# Designing a minibinder against a RelE/ParE family toxin

Target, a type II toxin-antitoxin system RelE/ParE family toxin from Cytophagales: MQKNLEYDVEFTFHAREDIREIVLWYRNEVEGLEDRFLISLKSSIDLIARNPTNYQVNFGVIRSILLNRFPYRVYYFIEEKVIKILAVIHLKRSPRYIRKRLK

Starting binder, 92 residues: NEEEEEEELEEVEEQVELTIYVIDQLVKRYNRLKSSGSPEFTEDYQKEVKHYLNRSLKFLKEQYEKYNLSDDLRELMDEYMKKAEEVLKELQ

Structure prediction before any mutation:
């Protein structure tokens, strides 16, 4: 099967801020752990780009994918041929909630 | 319990904020394509945006009724629900 990237992927401002905060958090915990997170994130984005409708709608028109080995979901929606990454959030709780519990 | 209710409310508020952002994107693109006479302003596109706005509104109305959301968030919801409804009225 020919592997074509039919969709452009865009990250919203909020999604980029989510990622930045998570990266800083993991780097402060263990230097280098942020790289493992970024690898998992990239793998998930690649899966979305290959078949963006493969994942069911969670609410409204928003879809999500669970990261491998990290307790986060990537939320996105599809507008025409653009995949818009909206947020990267902990499974059932925001990253802010997780930090409260870890302290 | 109180902690579980607070966590659920925070999750709902995040979902509402994400949905508002989706509405903003849909309305902005709709207005841009319509005003420019874009070849992308097709019947299929109009059906898609109508479907997406209806689903987004349904979600917001359900959360509006079920949860005691903050006043600031309710004001934002009111604003974007109105924008979505205006587009839907044009598409009828």
């Amino acid at each position: 099967m020919q592997k074509n990237l039919e969709y452009d992927v865009e990250f919203t401002f909020h999604a980029r801020e989510d990622i930045r905060e998570i990266v800083l958090w993991y780097r402060n915990e263990v230097e280098g752990l942020e790289d493992r997170f970024l690898i998992s994130l990239k793998s998930s984005i690649d899966l979305i780009a290959r078949n963006p409708t493969n994942y069911q709608v969670n609410f409204g028109v928003i879809r999500s994918i669970l990261l491998n080995r990290f307790p986060y979901r990537v939320y996105y929606f599809i507008e025409e041929k653009v995949i818009k990454i909206l947020a990267v959030i902990h499974l059932k709780r925001s990253p802010r909630y997780i930090r409260k519990r870890l302290k | 319990n109180e902690e579980e209710e607070e966590e659920e409310l925070e999750e709902v508020e995040e979902q509402v904020e994400l949905t508002i952002y989706v509405i903003d994107q849909l309305v902005k693109r709709y207005n841009r394509l319509k005003s420019s006479g874009s070849p992308e302003f097709t019947e299929d596109y109009q059906k898609e945006v109508k479907h997406y706005l209806n689903r987004s509104l349904k979600f917001l109305k359900e959360q509006y009724e079920k949860y005691n959301l903050s006043d600031d968030l309710r004001e934002l919801m009111d604003e974007y629900m109105k924008k979505a409804e205006e587009v839907l009225k044009e598409l009828q």

The starting binder laid its first two helices against target strands bearing Tyr75, Phe77 and Leu86, and a neighbouring stretch from Phe59 to Ile62. The target's acidic Glu79 and Glu80 lay at one edge. Every structure and binding effect described here was computed, not measured.

Each variant was compared with its parent, the best design up to that point. All swaps are in the binder.

## 1. L18M, Q25D and Y45N

Binder Leu18 packed on target Phe59 and Tyr75, Gln25 grazed target Phe77 and Lys84, and Tyr45 rested on target Glu80. The variant ranked worse, and no reliable pose emerged. Disturbed packing at position 18 or 45 could be responsible, as could a new charge near the target's Phe77.

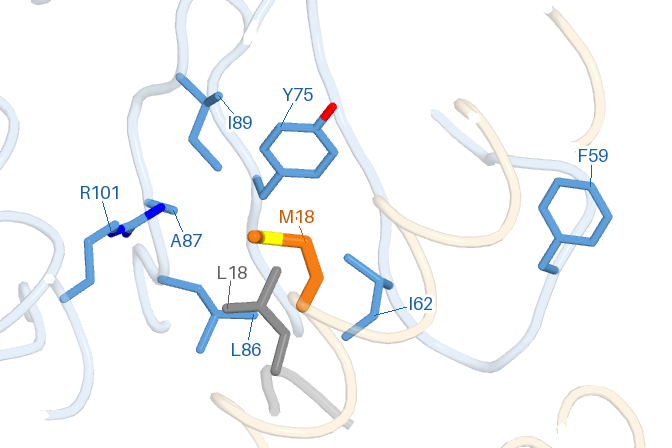
L18M near target Phe59 and Tyr75, with the old side chain gray, the new one orange and target residues blue. Each close-up shows one of several predicted models, with close polar atoms joined by dashes; some don't hold up in repeat predictions, and the text doesn't count them.

## 2. E7I and V22S

Binder Glu7 had no steady contact, while Val22 nestled among target Ile62, Phe77 and Leu86. Predicted affinity was lower. Ser22 reached only the target's Phe77 and, despite new contacts elsewhere, binder Arg55 lost its hydrogen bond to the target's Gly60 backbone. A small polar residue probably filled this hydrophobic patch poorly.

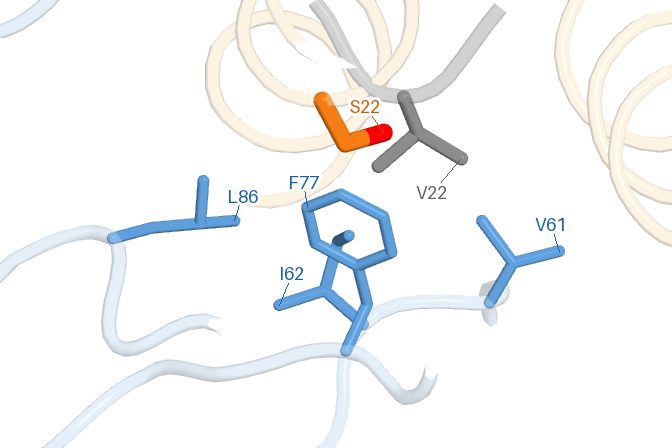
V22S among target Ile62, Phe77 and Leu86.

## 3. Q15L and F59Y

The binder's Gln15 and Phe59 both leaned on the target's own Phe59. This pair of swaps underperformed in silico. Both new residues kept that contact, and Leu15 also reached target Tyr75, so the contacts do not explain the decline.

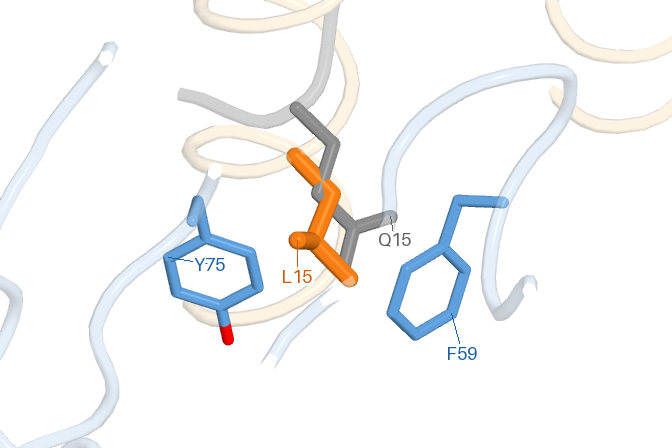
Q15L beside target Phe59 and Tyr75.

## 4. E7D and Q15Y

Binder Glu7 lay clear of the target, and Gln15 packed on target Phe59. Predicted affinity was much lower, and the binder could not be placed with confidence. Tyrosine may have been too bulky at position 15, though it was not tested alone.

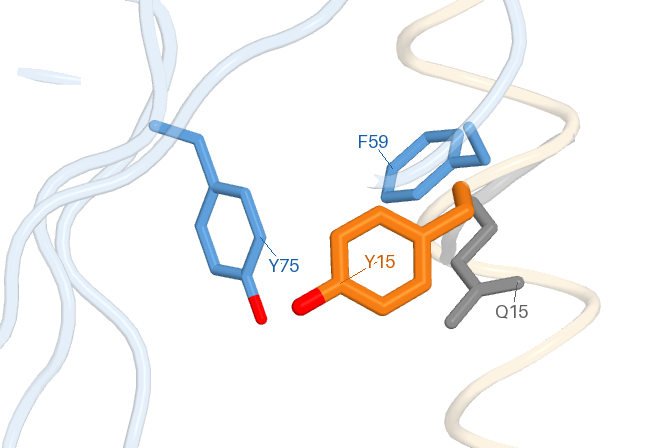
Q15Y, laid onto the parent's pose, with target Phe59 and Tyr75.

## 5. Q25I, R74K and E75A

Binder Gln25 only brushed target Phe77 and Lys84; Arg74 and Glu75, in the third helix, made no lasting contact. The combination was predicted to be beneficial and became the parent. Ile25 packed on target Phe77, and binder Arg29 gained a salt bridge to target Glu80. A branched hydrocarbon against an aromatic ring is a plausible reason, but the other swaps may have contributed.

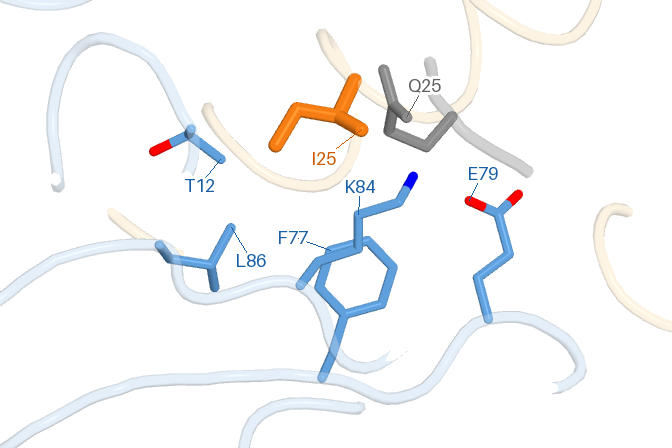
Q25I near target Phe77 and Lys84.

## 6. E48D and F59Y

Binder Glu48 packed on target Glu80 and hydrogen-bonded to its backbone despite their like charges, while binder Phe59 met target Phe59. The variant ranked worse. The shorter Asp48 lost the packing and the bond but stayed near the like charge, probably a poor trade. Tyr59 added a contact with target Gly60, yet both variants carrying it had fallen behind.

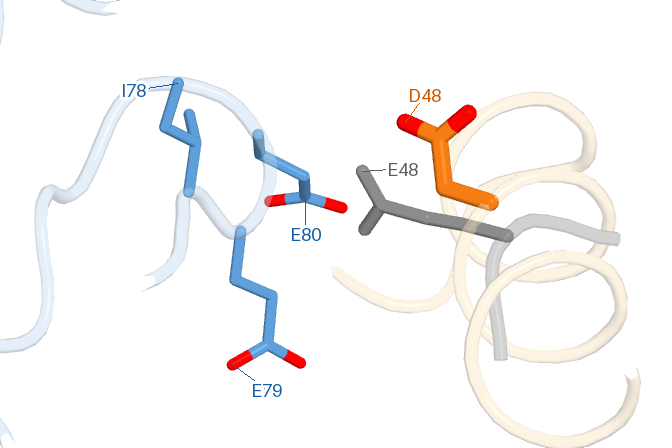
E48D beside target Glu79 and Glu80.

## 7. V22A, Y45M and E48R

Binder Val22 touched target Ile62, Phe77 and Leu86, while Tyr45 and Glu48 engaged target Glu80. Together these swaps were predicted to be deleterious. Met45 kept its contact, but Arg48 found no steady partner despite its complementary charge. Ala22, like serine before it, touched only target Phe77, suggesting that this position needs valine's bulk.

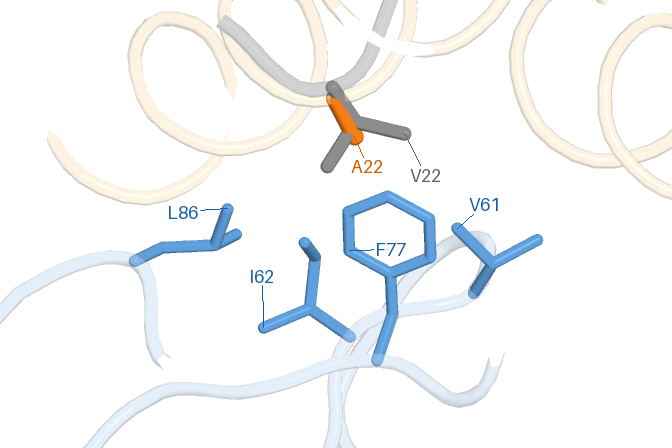
V22A among target Ile62, Phe77 and Leu86.

## 8. E40N and F59E

Binder Glu40, in a loop, skimmed target Glu80, and binder Phe59 packed on its target namesake. The variant ranked far worse and yielded no dependable pose. Replacing an aromatic partner with a carboxylate was the likelier cause.

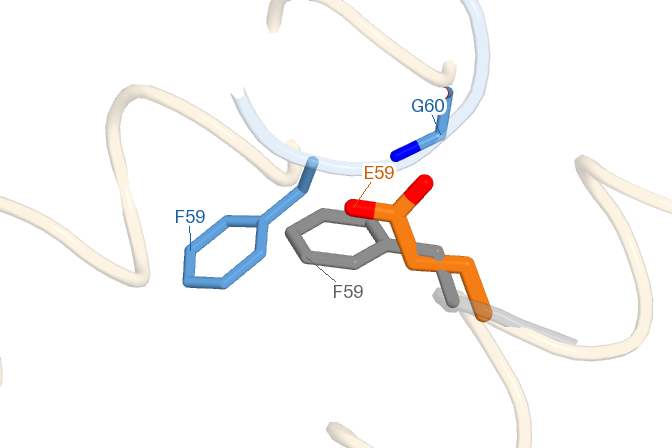
F59E beside target Phe59 and Gly60.

## 9. Y52L and K89E

Binder Tyr52 packed on target Val61 and Phe77 and hydrogen-bonded to the target's Ile78 backbone; Lys89 had no steady contact. Predicted affinity was much higher, and both swaps were carried forward. Leu52 packed on target Val61 and Glu79 without that bond, while binder Arg29 stopped packing on Glu79. The smaller residue may have let the helix settle better, though Glu89 also made the binder more acidic against a basic target.

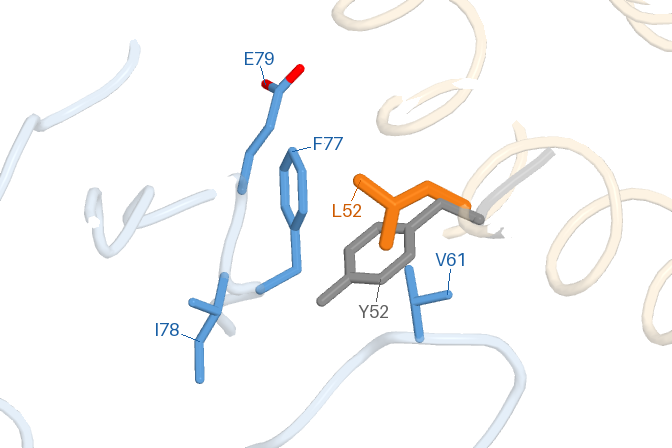
Y52L with target Val61, Phe77, Ile78 and Glu79.

## 10. E17D and L76I

Binder Glu17 packed on target Ile98 and Arg99, hydrogen-bonding to the former's backbone and forming a salt bridge with the latter. Binder Leu76 also touched Arg99. The swaps were predicted to be neutral, and the parent was retained. Asp17 kept the packing and salt bridge, so the lost hydrogen bond and position 76 contact apparently mattered little.

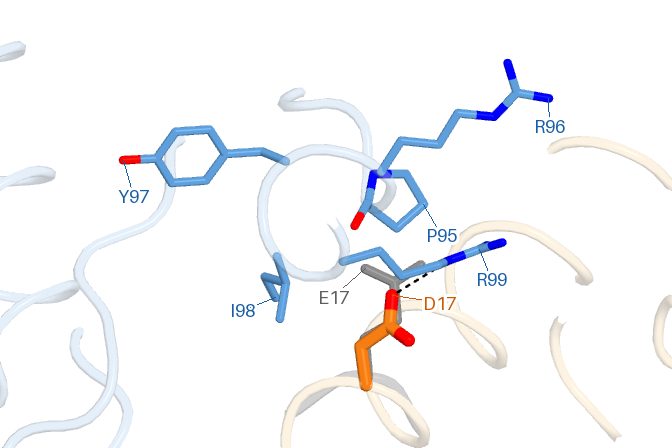
E17D beside target Ile98 and Arg99.

## 11. T19F and F59R

Binder Thr19 lightly touched target Phe59 and Ile62, and binder Phe59 lay against target Phe59 and Gly60. The variant underperformed badly in silico, with its placement uncertain. Phe19 may have crowded the interface, but either charge at position 59 had now accompanied a large drop, suggesting a preference for a nonpolar residue.

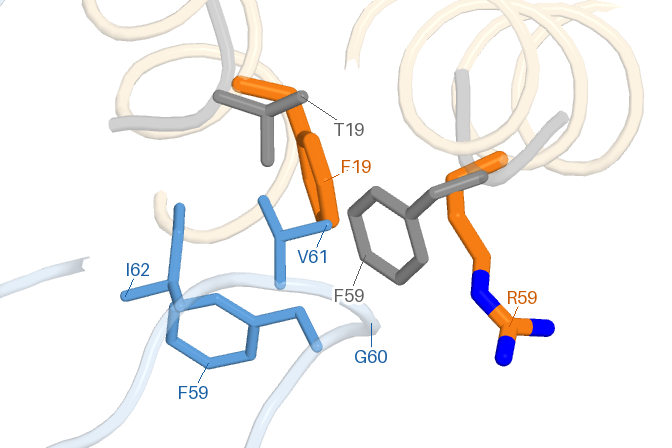
T19F and F59R near target Phe59, Gly60 and Ile62.

## 12. Q15V and E17W

Binder Gln15 rested on target Phe59, while Glu17 bonded to the target's Ile98 backbone and paired with its Arg99. Predicted affinity was far lower. Val15 kept its contact and Trp17 spread over target Pro95, Ile98 and Arg99, but the salt bridge and hydrogen bond disappeared. Binder Leu18 also left target Phe59, and Tyr21 stopped packing on target Thr12. Lost charge pairing and a shifted helix could both have contributed.

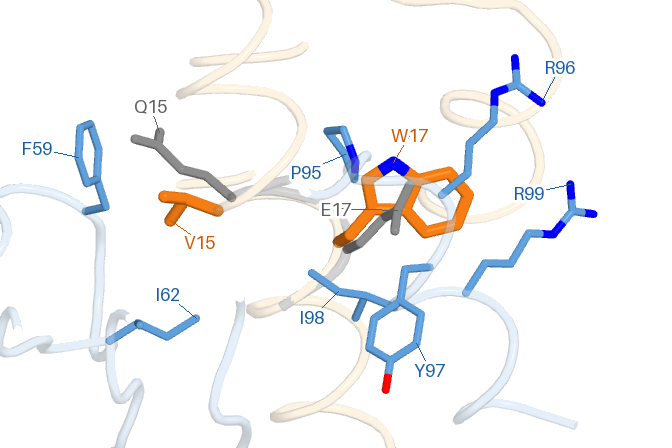
E17W and Q15V with target Phe59, Pro95, Ile98 and Arg99.

## 13. E14Q and Y21R

Binder Glu14 grazed target Tyr75, Ile89 and Pro95. Tyr21 packed on target Thr12, His14 and Leu86, with a hydrogen bond to Thr12. This variant outperformed the parent in silico and replaced it. Gln14 packed on target Ile89, perhaps more readily without a charge. Arg21 lay against target His14 and hydrogen-bonded to the target's Leu86 backbone. Neither swap was tested alone.

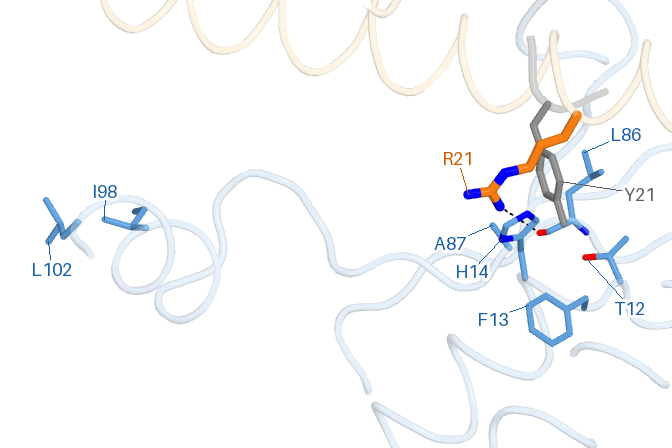
Y21R with target Thr12, His14 and Leu86.

## 14. R21Q, S35A and E65A

Binder Arg21 contacted target His14 and the Leu86 backbone, whereas Ser35 and Glu65 had no regular partners. The ranking was about unchanged, so the parent stayed. Gln21 simply packed on target Leu86, suggesting that arginine's charge and hydrogen bond were not essential.

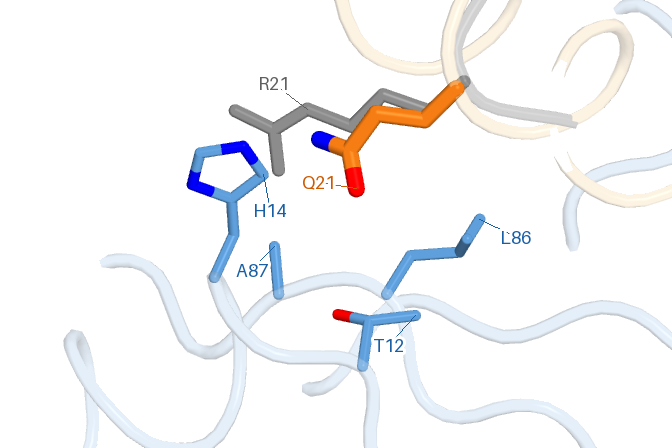
R21Q near target His14 and Leu86.

## 15. L26Y and L52Y

Binder Leu26 packed on target Phe77 and Glu79, and Leu52 on target Val61 and Glu79. These swaps were predicted to be strongly deleterious. Tyr26 kept the same partners, while Tyr52 regained its earlier contacts, including the bond to target Ile78. The result fits a preference for leucine at position 52, although the extra bulk at 26 may also have hurt.

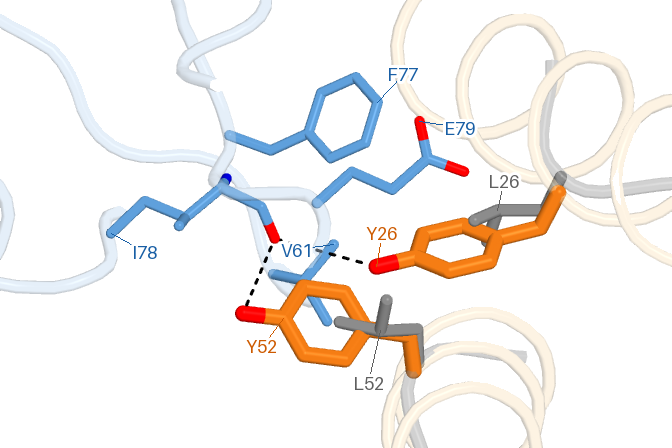
L52Y and L26Y with target Val61, Phe77, Ile78 and Glu79.

## 16. E7Q, L18F and S56D

Binder Glu7 had no steady contact, Leu18 packed on target Phe59 and Tyr75, and Ser56 just reached target Val61. The variant ranked much worse and gave no trustworthy pose. Phe18 may have fitted poorly, or Asp56 may have put a charge too near a hydrophobic surface.

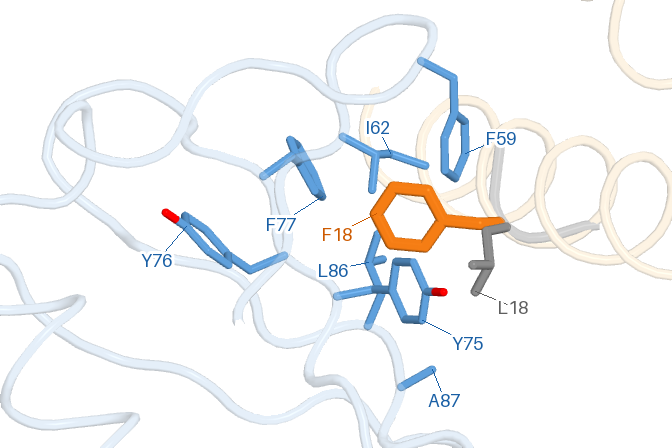
L18F, laid onto the parent's pose, near target Phe59 and Tyr75.

## The final design and the target's preferences

The best design was variant 13, carrying E14Q, Y21R, Q25I, Y52L, R74K, E75A and K89E. It ranked far better than the start, with a confidently predicted interface.

Final sequence: NEEEEEEELEEVEQQVELTIRVIDILVKRYNRLKSSGSPEFTEDYQKEVKHLLNRSLKFLKEQYEKYNLSDDLKALMDEYMKKAEEVLEELQ

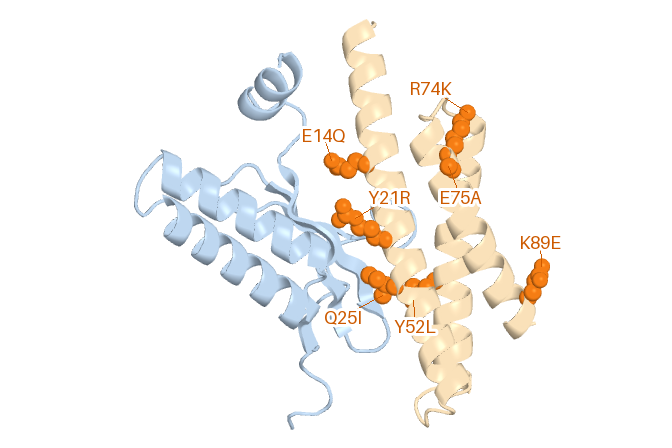
The final complex, with the target pale blue, the binder pale orange and side chains that differ from the start as orange spheres.

The predictions favor medium-sized aliphatic residues at the centre: binder Leu18 on target Phe59 and Tyr75, Val22 on target Ile62, Phe77 and Leu86, Ile25 and Leu26 on target Phe77, and Leu52 on target Val61. They also favor keeping the binder's Phe59 and Gln15 against the target's Phe59.

Around the rim, the preferred models used long polar side chains. Binder Arg29 paired with target Glu79 and Glu80, Glu48 and Arg55 bonded to the target backbone at Glu80 and Gly60, and Gln14 met target Ile89. Binder Tyr45 also covered target Glu80. Position 21 accepted arginine or glutamine, and position 17 either acid.

Since swaps came in groups, the cautions are inferences. The predictions argue against shrinking binder position 22, shortening or reversing the charge of 48, charging 59, or putting aromatic rings at 15, 17, 18, 19, 26 or 52.